Fitting a minibinder to a ParB/Sulfiredoxin domain

A surface that mixes oily side chains with positive charges asks two things of a binder. It has to cover the hydrophobic groups closely while leaving the charged ones access to water or a polar partner. The site here, on a ParB/Sulfiredoxin domain-containing protein from Morganellaceae, is such a surface, built largely from helices and loops and rich in arginine and lysine.

The target sequence: MSNFSYPSFEEINFELPSLLKPEHIVKLPLQHQKKPITIEVDGLLFLKNLGKGAFCIDPRRWHRIKTYIAQGNVTYPEGLNDEFGVSDGRHRTLLLMQLYKRRFVPVVVDEKQSKEFIAAAKRLKALKF

The starting binder, 63 residues long: ETVPFDDDDDYEEVIFVDEGNGRLRVTTRYPPDSDGNSYIVILIITVNDDDSFRITYRSRKVN

Predicted starting complex, target first:
């Protein structure tokens, strides 16, 4: 049996909130969002709509995104419009939860187009004040 | 509206185990890549009593 592993993310347990300064702000995938806002959501509930796919981690992407975050270059995960759930950013969601050592993570939605997301998050109590 | 997930169809097998005490273990097996290497990825998610959160990630090559 031979083992080859990517670096462990236990190193991310160091204090990284200072690397996520206010100016690390949202760089949306800018295709169609007109009025992006950031909200704090329960990361595990946010991921659950993807089923098994939420947790299928690409080792190379995981390492690359960890490096970006350590450099202060993070875009937040994106929420769906029509329901509470991930549009993009499952790796970022998990890494942000690890970095903040908290279940709640910042995600980006569109203030006008994501009203169903926000309403569903409230019903699930997945928003943090 | 549903947006496709980049890597959600690449794996051969995923095993979820709720280990209790706020601990979730996810083991994912991937098919060989272009170099012929197959990987197992182990993700452990732990929610502590104070709602703090820990994620442990490991990957290794399988032969």
């Amino acid at each position: 049996m031979s083992n080859f592993s990517y670096p462990s993310f236990e190193e991310i347990n160091f204090e990284l909130p200072s690397l996520l300064k206010p100016e690390h702000i949202v760089k949306l995938p800018l295709q169609h969002q007109k009025k992006p806002i950031t909200i704090e959501v329960d990361g595990l509930l946010f991921l659950k709509n993807l089923g098994k796919g939420a947790f299928c981690i690409d080792p190379r992407r995981w390492h690359r995104i960890k490096t970006y975050i350590a450099q202060g270059n993070v875009t937040y995960p994106e929420g769906l419009n029509d329901e509470f759930g991930v549009s993009d950013g499952r790796h970022r969601t998990l890494l942000l939860m690890q970095l903040y050592k908290r279940r709640f993570v910042p995600v980006v939605v569109d203030e006008k187009q994501s009203k169903e997301f926000i309403a569903a998050a409230k019903r699930l109590k997945a928003l943090k004040f | 509206e549903t947006v496709p997930f980049d890597d959600d169809d690449d794996y051969e097998e995923v095993i979820f185990v709720d280990e209790g005490n706020g601990r979730l273990r996810v083991t994912t097996r991937y098919p060989p890549d272009s170099d012929g290497n197959s990987y197992i990825v182990i993700l452990i998610i732990t929610v502590n009593d104070d709602d703090s959160f820990r994620i442990t990630y490991r990957s290794r090559k399988v032969n």

Every structure here is modeled, and every verdict on binding is a computed prediction rather than a measurement. Each candidate carries one or two mutations in the binder and is compared with the parent, the best design up to that point.

The starting binder lays its strands across the site. Its Phe16, Val26, Leu43 and Ile45 gather around target Phe55, while its Tyr11, Thr28, Tyr30 and Val41 follow the target's stretch from Cys56 to Pro59. Its fourth strand runs past target Trp62, Met97 and Gln98 toward Arg103.

Tyr30Ser + Leu43Lys lowers the predicted affinity. In the parent, binder Tyr30 rests against target Ile57 and hydrogen-bonds to its backbone, and binder Leu43 touches target Phe55. The candidate finds no reliable docking position. Serine may be too short to replace the ring, and lysine brings charge to an oily contact, so either could be responsible.

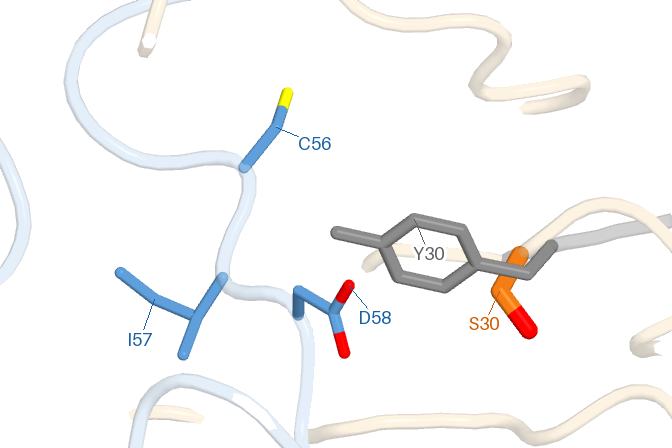
Tyr30Ser overlaid on the parent's pose near target Cys56, Ile57 and Asp58, with the old side chain gray, the new one orange and target residues blue. In every panel, a dashed line is a polar contact in that particular model; only those that persist from model to model count as bonds in the text.

With Ile45Leu + Phe53His, the complex is expected to be less stable. Binder Ile45 sits against target Leu44 and Phe55, and binder Phe53 against target Met97 and Lys101 through Arg103. One mutation moves a branch point and the other makes a ring more polar, but without a trustworthy model of the new complex their effects cannot be separated.

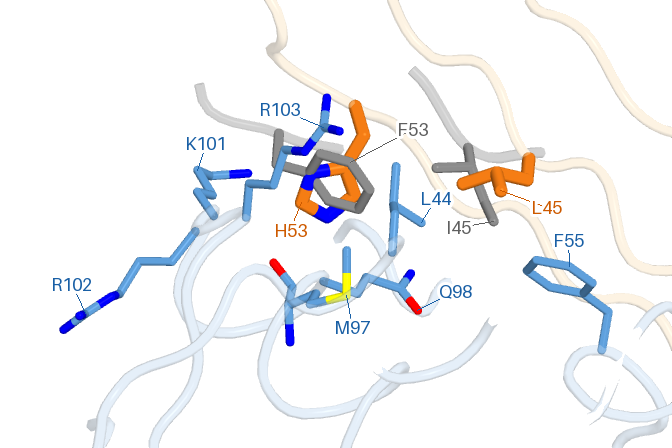
Ile45Leu and Phe53His with target Leu44, Phe55, Met97 and Arg103.

Asp51Pro + Ile55Ala is a probable impairment. Both lie on the binder's fourth strand, where Asp51 only grazes target Arg103 and Ile55 leans on target Met97 and Gln98. No clear binding mode emerges. Alanine gives up hydrophobic surface, and proline, lacking an amide hydrogen, may disturb the strand.

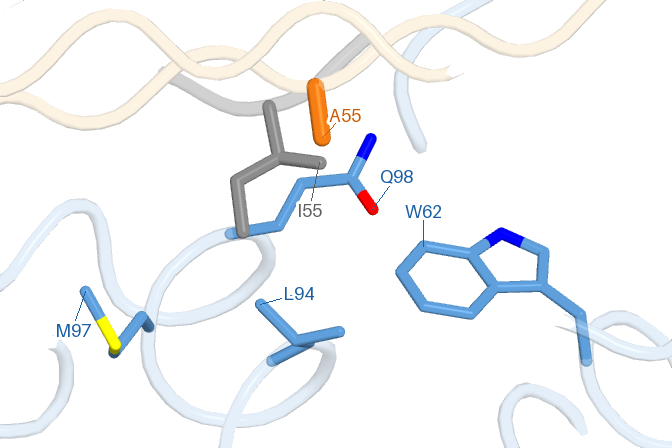
Ile55Ala beside target Leu94, Met97 and Gln98.

Predicted affinity falls with Phe5Leu. This binder loop residue has no lasting contact with the target in the parent, and the candidate cannot be placed with confidence. The contacts do not explain the loss.

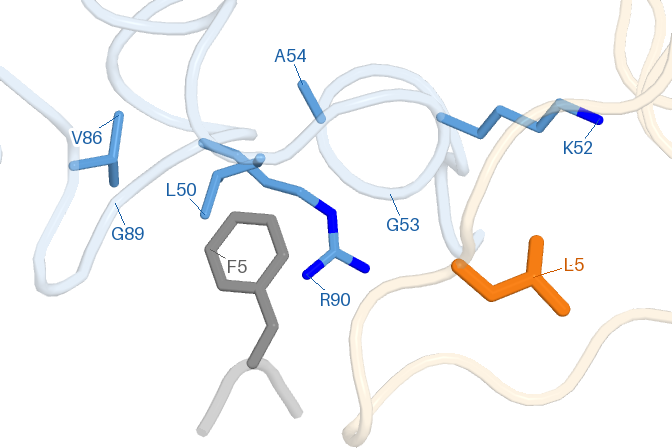
Phe5Leu overlaid on the parent's pose near target Lys52, Val86 and Arg90.

If the binder takes Val41Tyr, the modeled complex becomes less stable. Valine on the third strand makes a compact contact with target Pro59. A much larger phenol ring may not fit there, although the candidate's placement is too uncertain to show a clash.

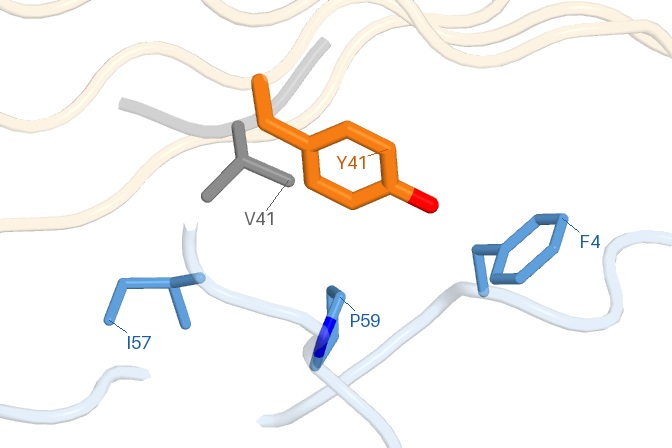
Val41Tyr with target Phe4, Ile57 and Pro59.

Asp8Pro + Phe53Tyr probably impairs binding, going by the prediction. Binder Asp8, in a loop, just brushes target Arg90. Proline removes its charge and stiffens the loop, while tyrosine keeps a bulky ring at position 53 and adds a hydroxyl. The candidate does not dock convincingly, and neither mutation can be singled out.

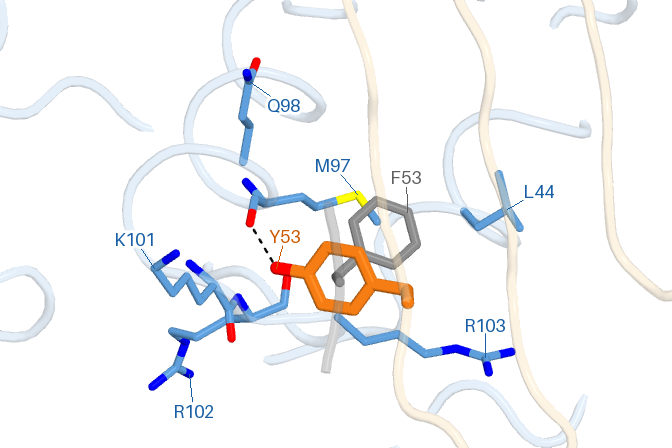
Phe53Tyr among target Met97, Lys101, Arg102 and Arg103.

Phe53Ser greatly improves the predicted affinity. Where the ring lay against the target, serine hydrogen-bonds to the backbone of target Met97 and Arg102, and its own backbone pairs with that of target Lys101. The binder shifts, bringing its Val47 against target Leu44 and Arg103 and giving its Asn48 a backbone hydrogen bond with that arginine. Binder Tyr57 loses touch with target Pro59.

The likely lesson is that the ring was holding the strand away from backbone groups that a small polar residue can reach. Histidine and tyrosine would have kept that obstacle. This candidate becomes the parent.

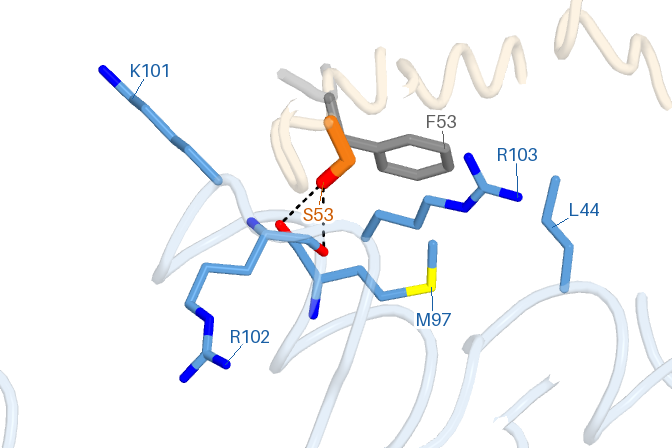
Phe53Ser with target Met97, Lys101, Arg102 and Arg103.

With Asp8Ser + Ser53Lys, the complex is expected to be far less stable, and it has no well-defined arrangement. Binder Asp8 has little contact to lose, so suspicion falls on the lysine. It replaces the hydrogen-bonding serine with a long, positive side chain beside target Lys101, Arg102 and Arg103.

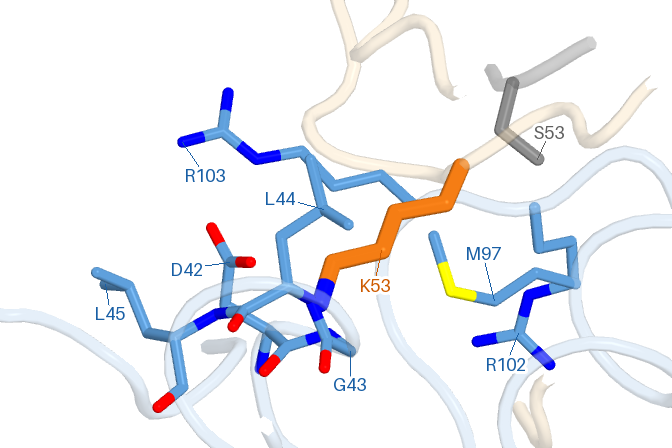
Ser53Lys overlaid on the parent's pose near target Leu44, Met97, Arg102 and Arg103.

Val14Leu + Tyr30Trp is a probable improvement. Tryptophan, on the binder's second strand, keeps tyrosine's hydrogen bond to the backbone of target Ile57 and spreads across target Cys56, Ile57, Asp58 and Pro59. Binder position 14, meanwhile, loses its steady contact with target Cys56. The broader ring is the more plausible source of the gain, though it is not tested alone. Both mutations pass into the new parent.

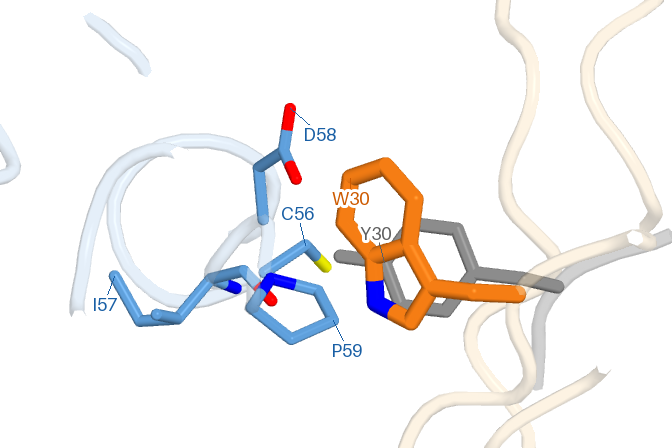
Tyr30Trp along target Cys56, Ile57, Asp58 and Pro59.

Predicted affinity drops sharply with Tyr11Lys + Ile45Lys. Binder Tyr11 covers target Cys56, and binder Ile45 meets target Leu44 and Phe55. The candidate has no dependable fit, plausibly because two nonpolar contacts now carry positive charges toward an already basic surface.

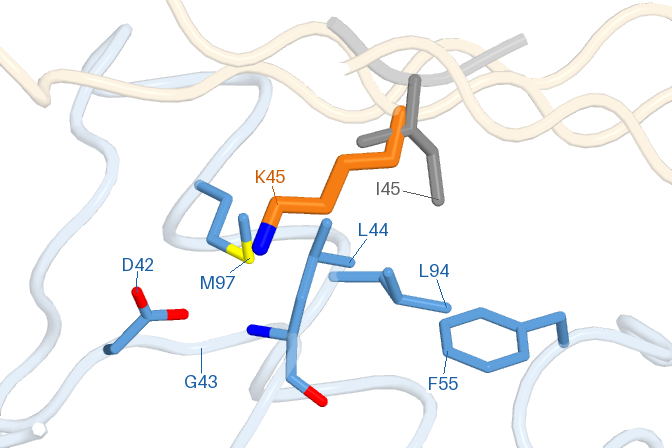
Ile45Lys overlaid on the parent's pose near target Leu44, Phe55 and Leu94.

Given Asp49Leu, the modeled complex is much less stable. The aspartate, in a binder loop, forms a salt bridge with target Arg103, whereas leucine finds no steady partner. The nearby bridge from binder Asp51 to target Arg102 also disappears. Since this is a single mutation, it makes a good case that the loop needs its acid.

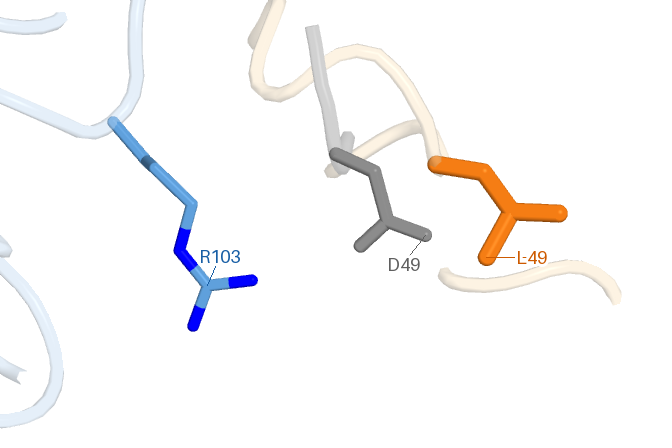
Asp49Leu next to target Arg103.

Leu43Glu + Ser53Gly is predicted to be a severe impairment, with no credible bound position. Glutamate puts a charge where the binder meets target Phe55, and glycine removes the serine hydroxyl and loosens the strand. Smallness alone may not be enough at binder position 53, but the glutamate could also account for the result.

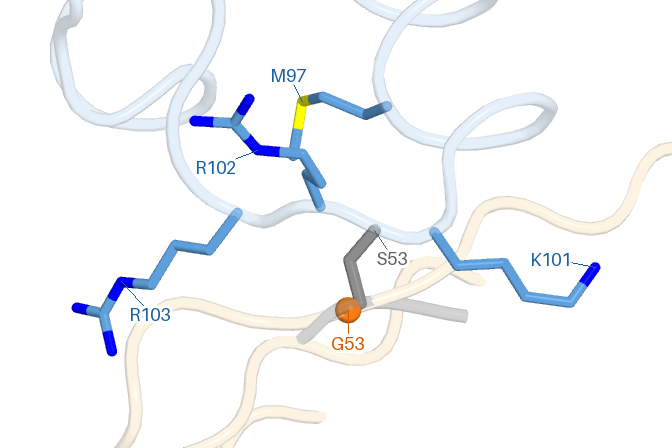
Ser53Gly overlaid on the parent's pose near target Met97, Lys101 and Arg102.

For Ser52Trp + Ile55Thr, predicted affinity is heavily compromised. Binder Ser52 skims target Lys101 through Arg103, and binder Ile55 now contacts target Leu94 as well as Met97 and Gln98. The new complex cannot be modeled reliably. Tryptophan may crowd the close approach of the strand, while threonine offers less hydrophobic surface.

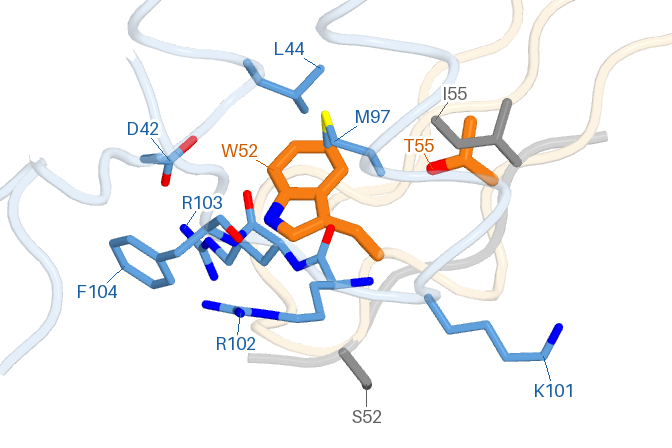
Ser52Trp and Ile55Thr overlaid on the parent's pose near target Met97, Arg102 and Phe104.

Should the binder acquire Trp30Val + Asn48Gln, the complex is expected to be far less stable. Valine keeps none of tryptophan's contacts with target Cys56 through Pro59, and glutamine lacks asparagine's backbone hydrogen bond with target Arg103. The binder moves, and its Asp49 and Asp51 lose their salt bridges. Two separate parts of the interface suffer together, so the blame cannot be divided.

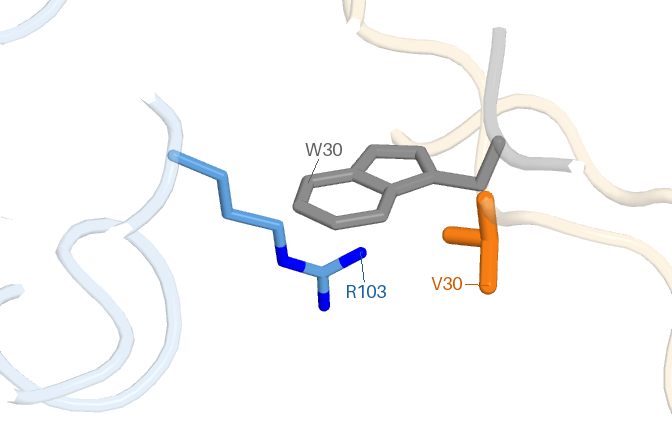
Trp30Val with the old binder overlaid on the new pose, and target Arg103 drawn.

Trp30Arg + Ile45Met is a probable impairment, and a large one. Arginine trades the broad ring over target Cys56 through Pro59 for a flexible cation. Methionine stays nonpolar but lacks the branched shape that fits against target Leu44 and Phe55. With no secure placement to inspect, either explanation remains open.

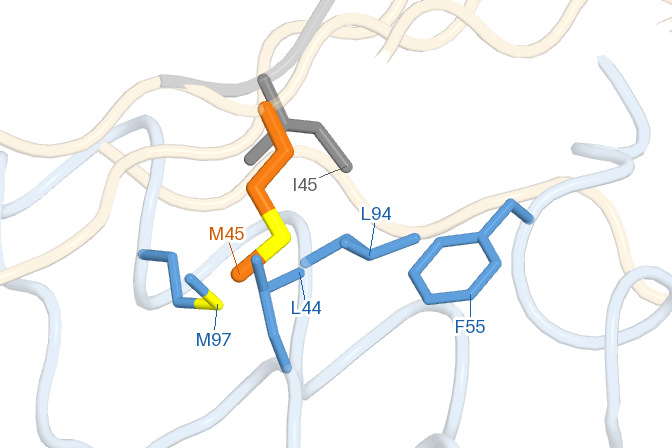
Ile45Met overlaid on the parent's pose near target Leu44, Phe55 and Leu94.

Glu1Asp + Leu43Ile reduces the predicted affinity. The binder's first residue stays clear of the target in both forms, but position 43 switches from target Phe55 to Ile57 and the binder shifts. Its Leu24 gains target Leu44, and its Trp30 gains target Tyr6 and Phe9 while losing Asp58. Binder Thr28 and Val41 let go of target Cys56 and Pro59. Even an isomer of leucine seems able to upset the fit.

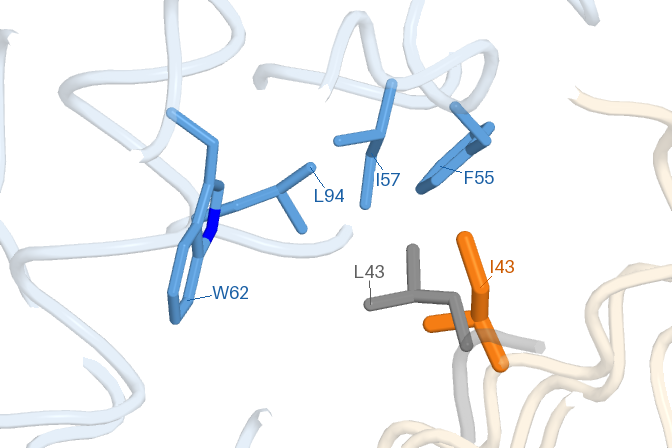
Leu43Ile with target Phe55, Ile57, Trp62 and Leu94.

With Tyr11Trp + Asp51Gln, the modeled complex is about as stable as before, and the parent stays. Tryptophan covers target Cys56 just as tyrosine does. As the pose adjusts, glutamine gives up aspartate's salt bridges to target Arg102 and Lys128 and some hydrogen bonds, but it still pairs with the backbone of target Arg103 and touches Phe104 and Lys128. Those bridges appear dispensable, unless the tryptophan is compensating.

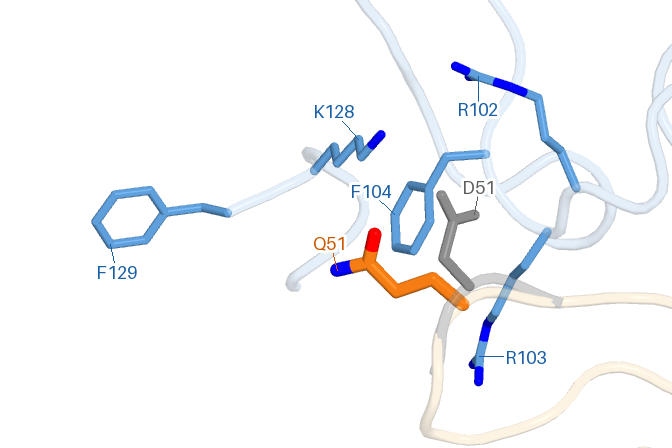
Asp51Gln among target Arg102, Arg103, Phe104 and Lys128.

Tyr57Phe + Ser59Pro is predicted to improve binding. Without the hydroxyl, the ring at binder position 57 keeps target Ile57 and Trp62 and regains target Pro59. The binder's new proline reaches target Phe9, where serine had no steady contact. The pose shifts, adding a salt bridge from binder Asp10 to target Arg60, a backbone hydrogen bond from binder Pro31 to target Tyr6, and contact between binder Asp33 and target Phe4. Both mutations plausibly suit this nonpolar corner, and both are kept.

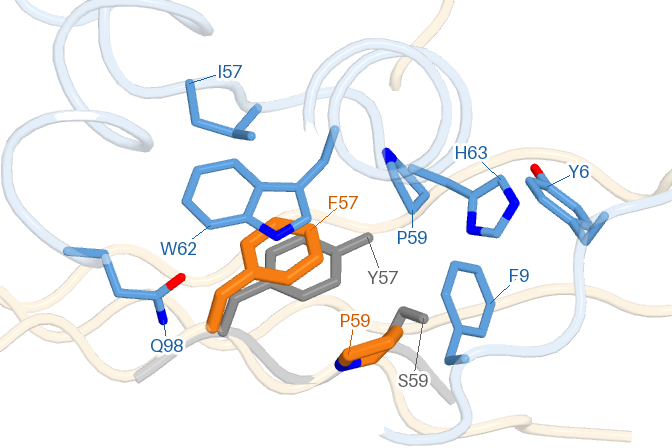
Tyr57Phe and Ser59Pro with target Phe9, Ile57, Pro59 and Trp62.

That candidate is the best overall, combining Val14Leu, Tyr30Trp, Phe53Ser, Tyr57Phe and Ser59Pro. Its interface is modeled with confidence, and its predicted binding is far better than that of the starting design.

The final sequence: ETVPFDDDDDYEELIFVDEGNGRLRVTTRWPPDSDGNSYIVILIITVNDDDSSRITFRPRKVN

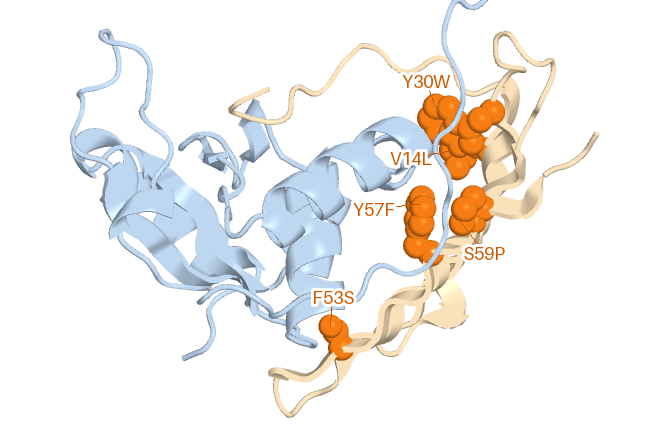
The whole final complex, with the target pale blue, the binder pale orange and the side chains that differ from the start as orange spheres.

The predictions favor a hydrophobic center around target Leu44, Phe55 and Leu94, served by binder Phe16, Leu24, Val26, Leu43, Ile45 and Ile55. Along target Cys56 through Pro59 and Trp62, they favor a broad ring at binder position 30, a compact valine at 41 and phenylalanine at 57, with the binder's proline at 59 meeting target Phe9.

At the basic edge, from target Lys101 to Arg103, the clearest preferences are for a small hydrogen-bonding serine at binder position 53 and an acid at 49, while the charge at 51 looks negotiable. The predictions argue against bulk at binder positions 41 and 53, charge or altered branching at 43 and 45, and smaller side chains at 30 and 55, though many of those warnings come from paired mutations.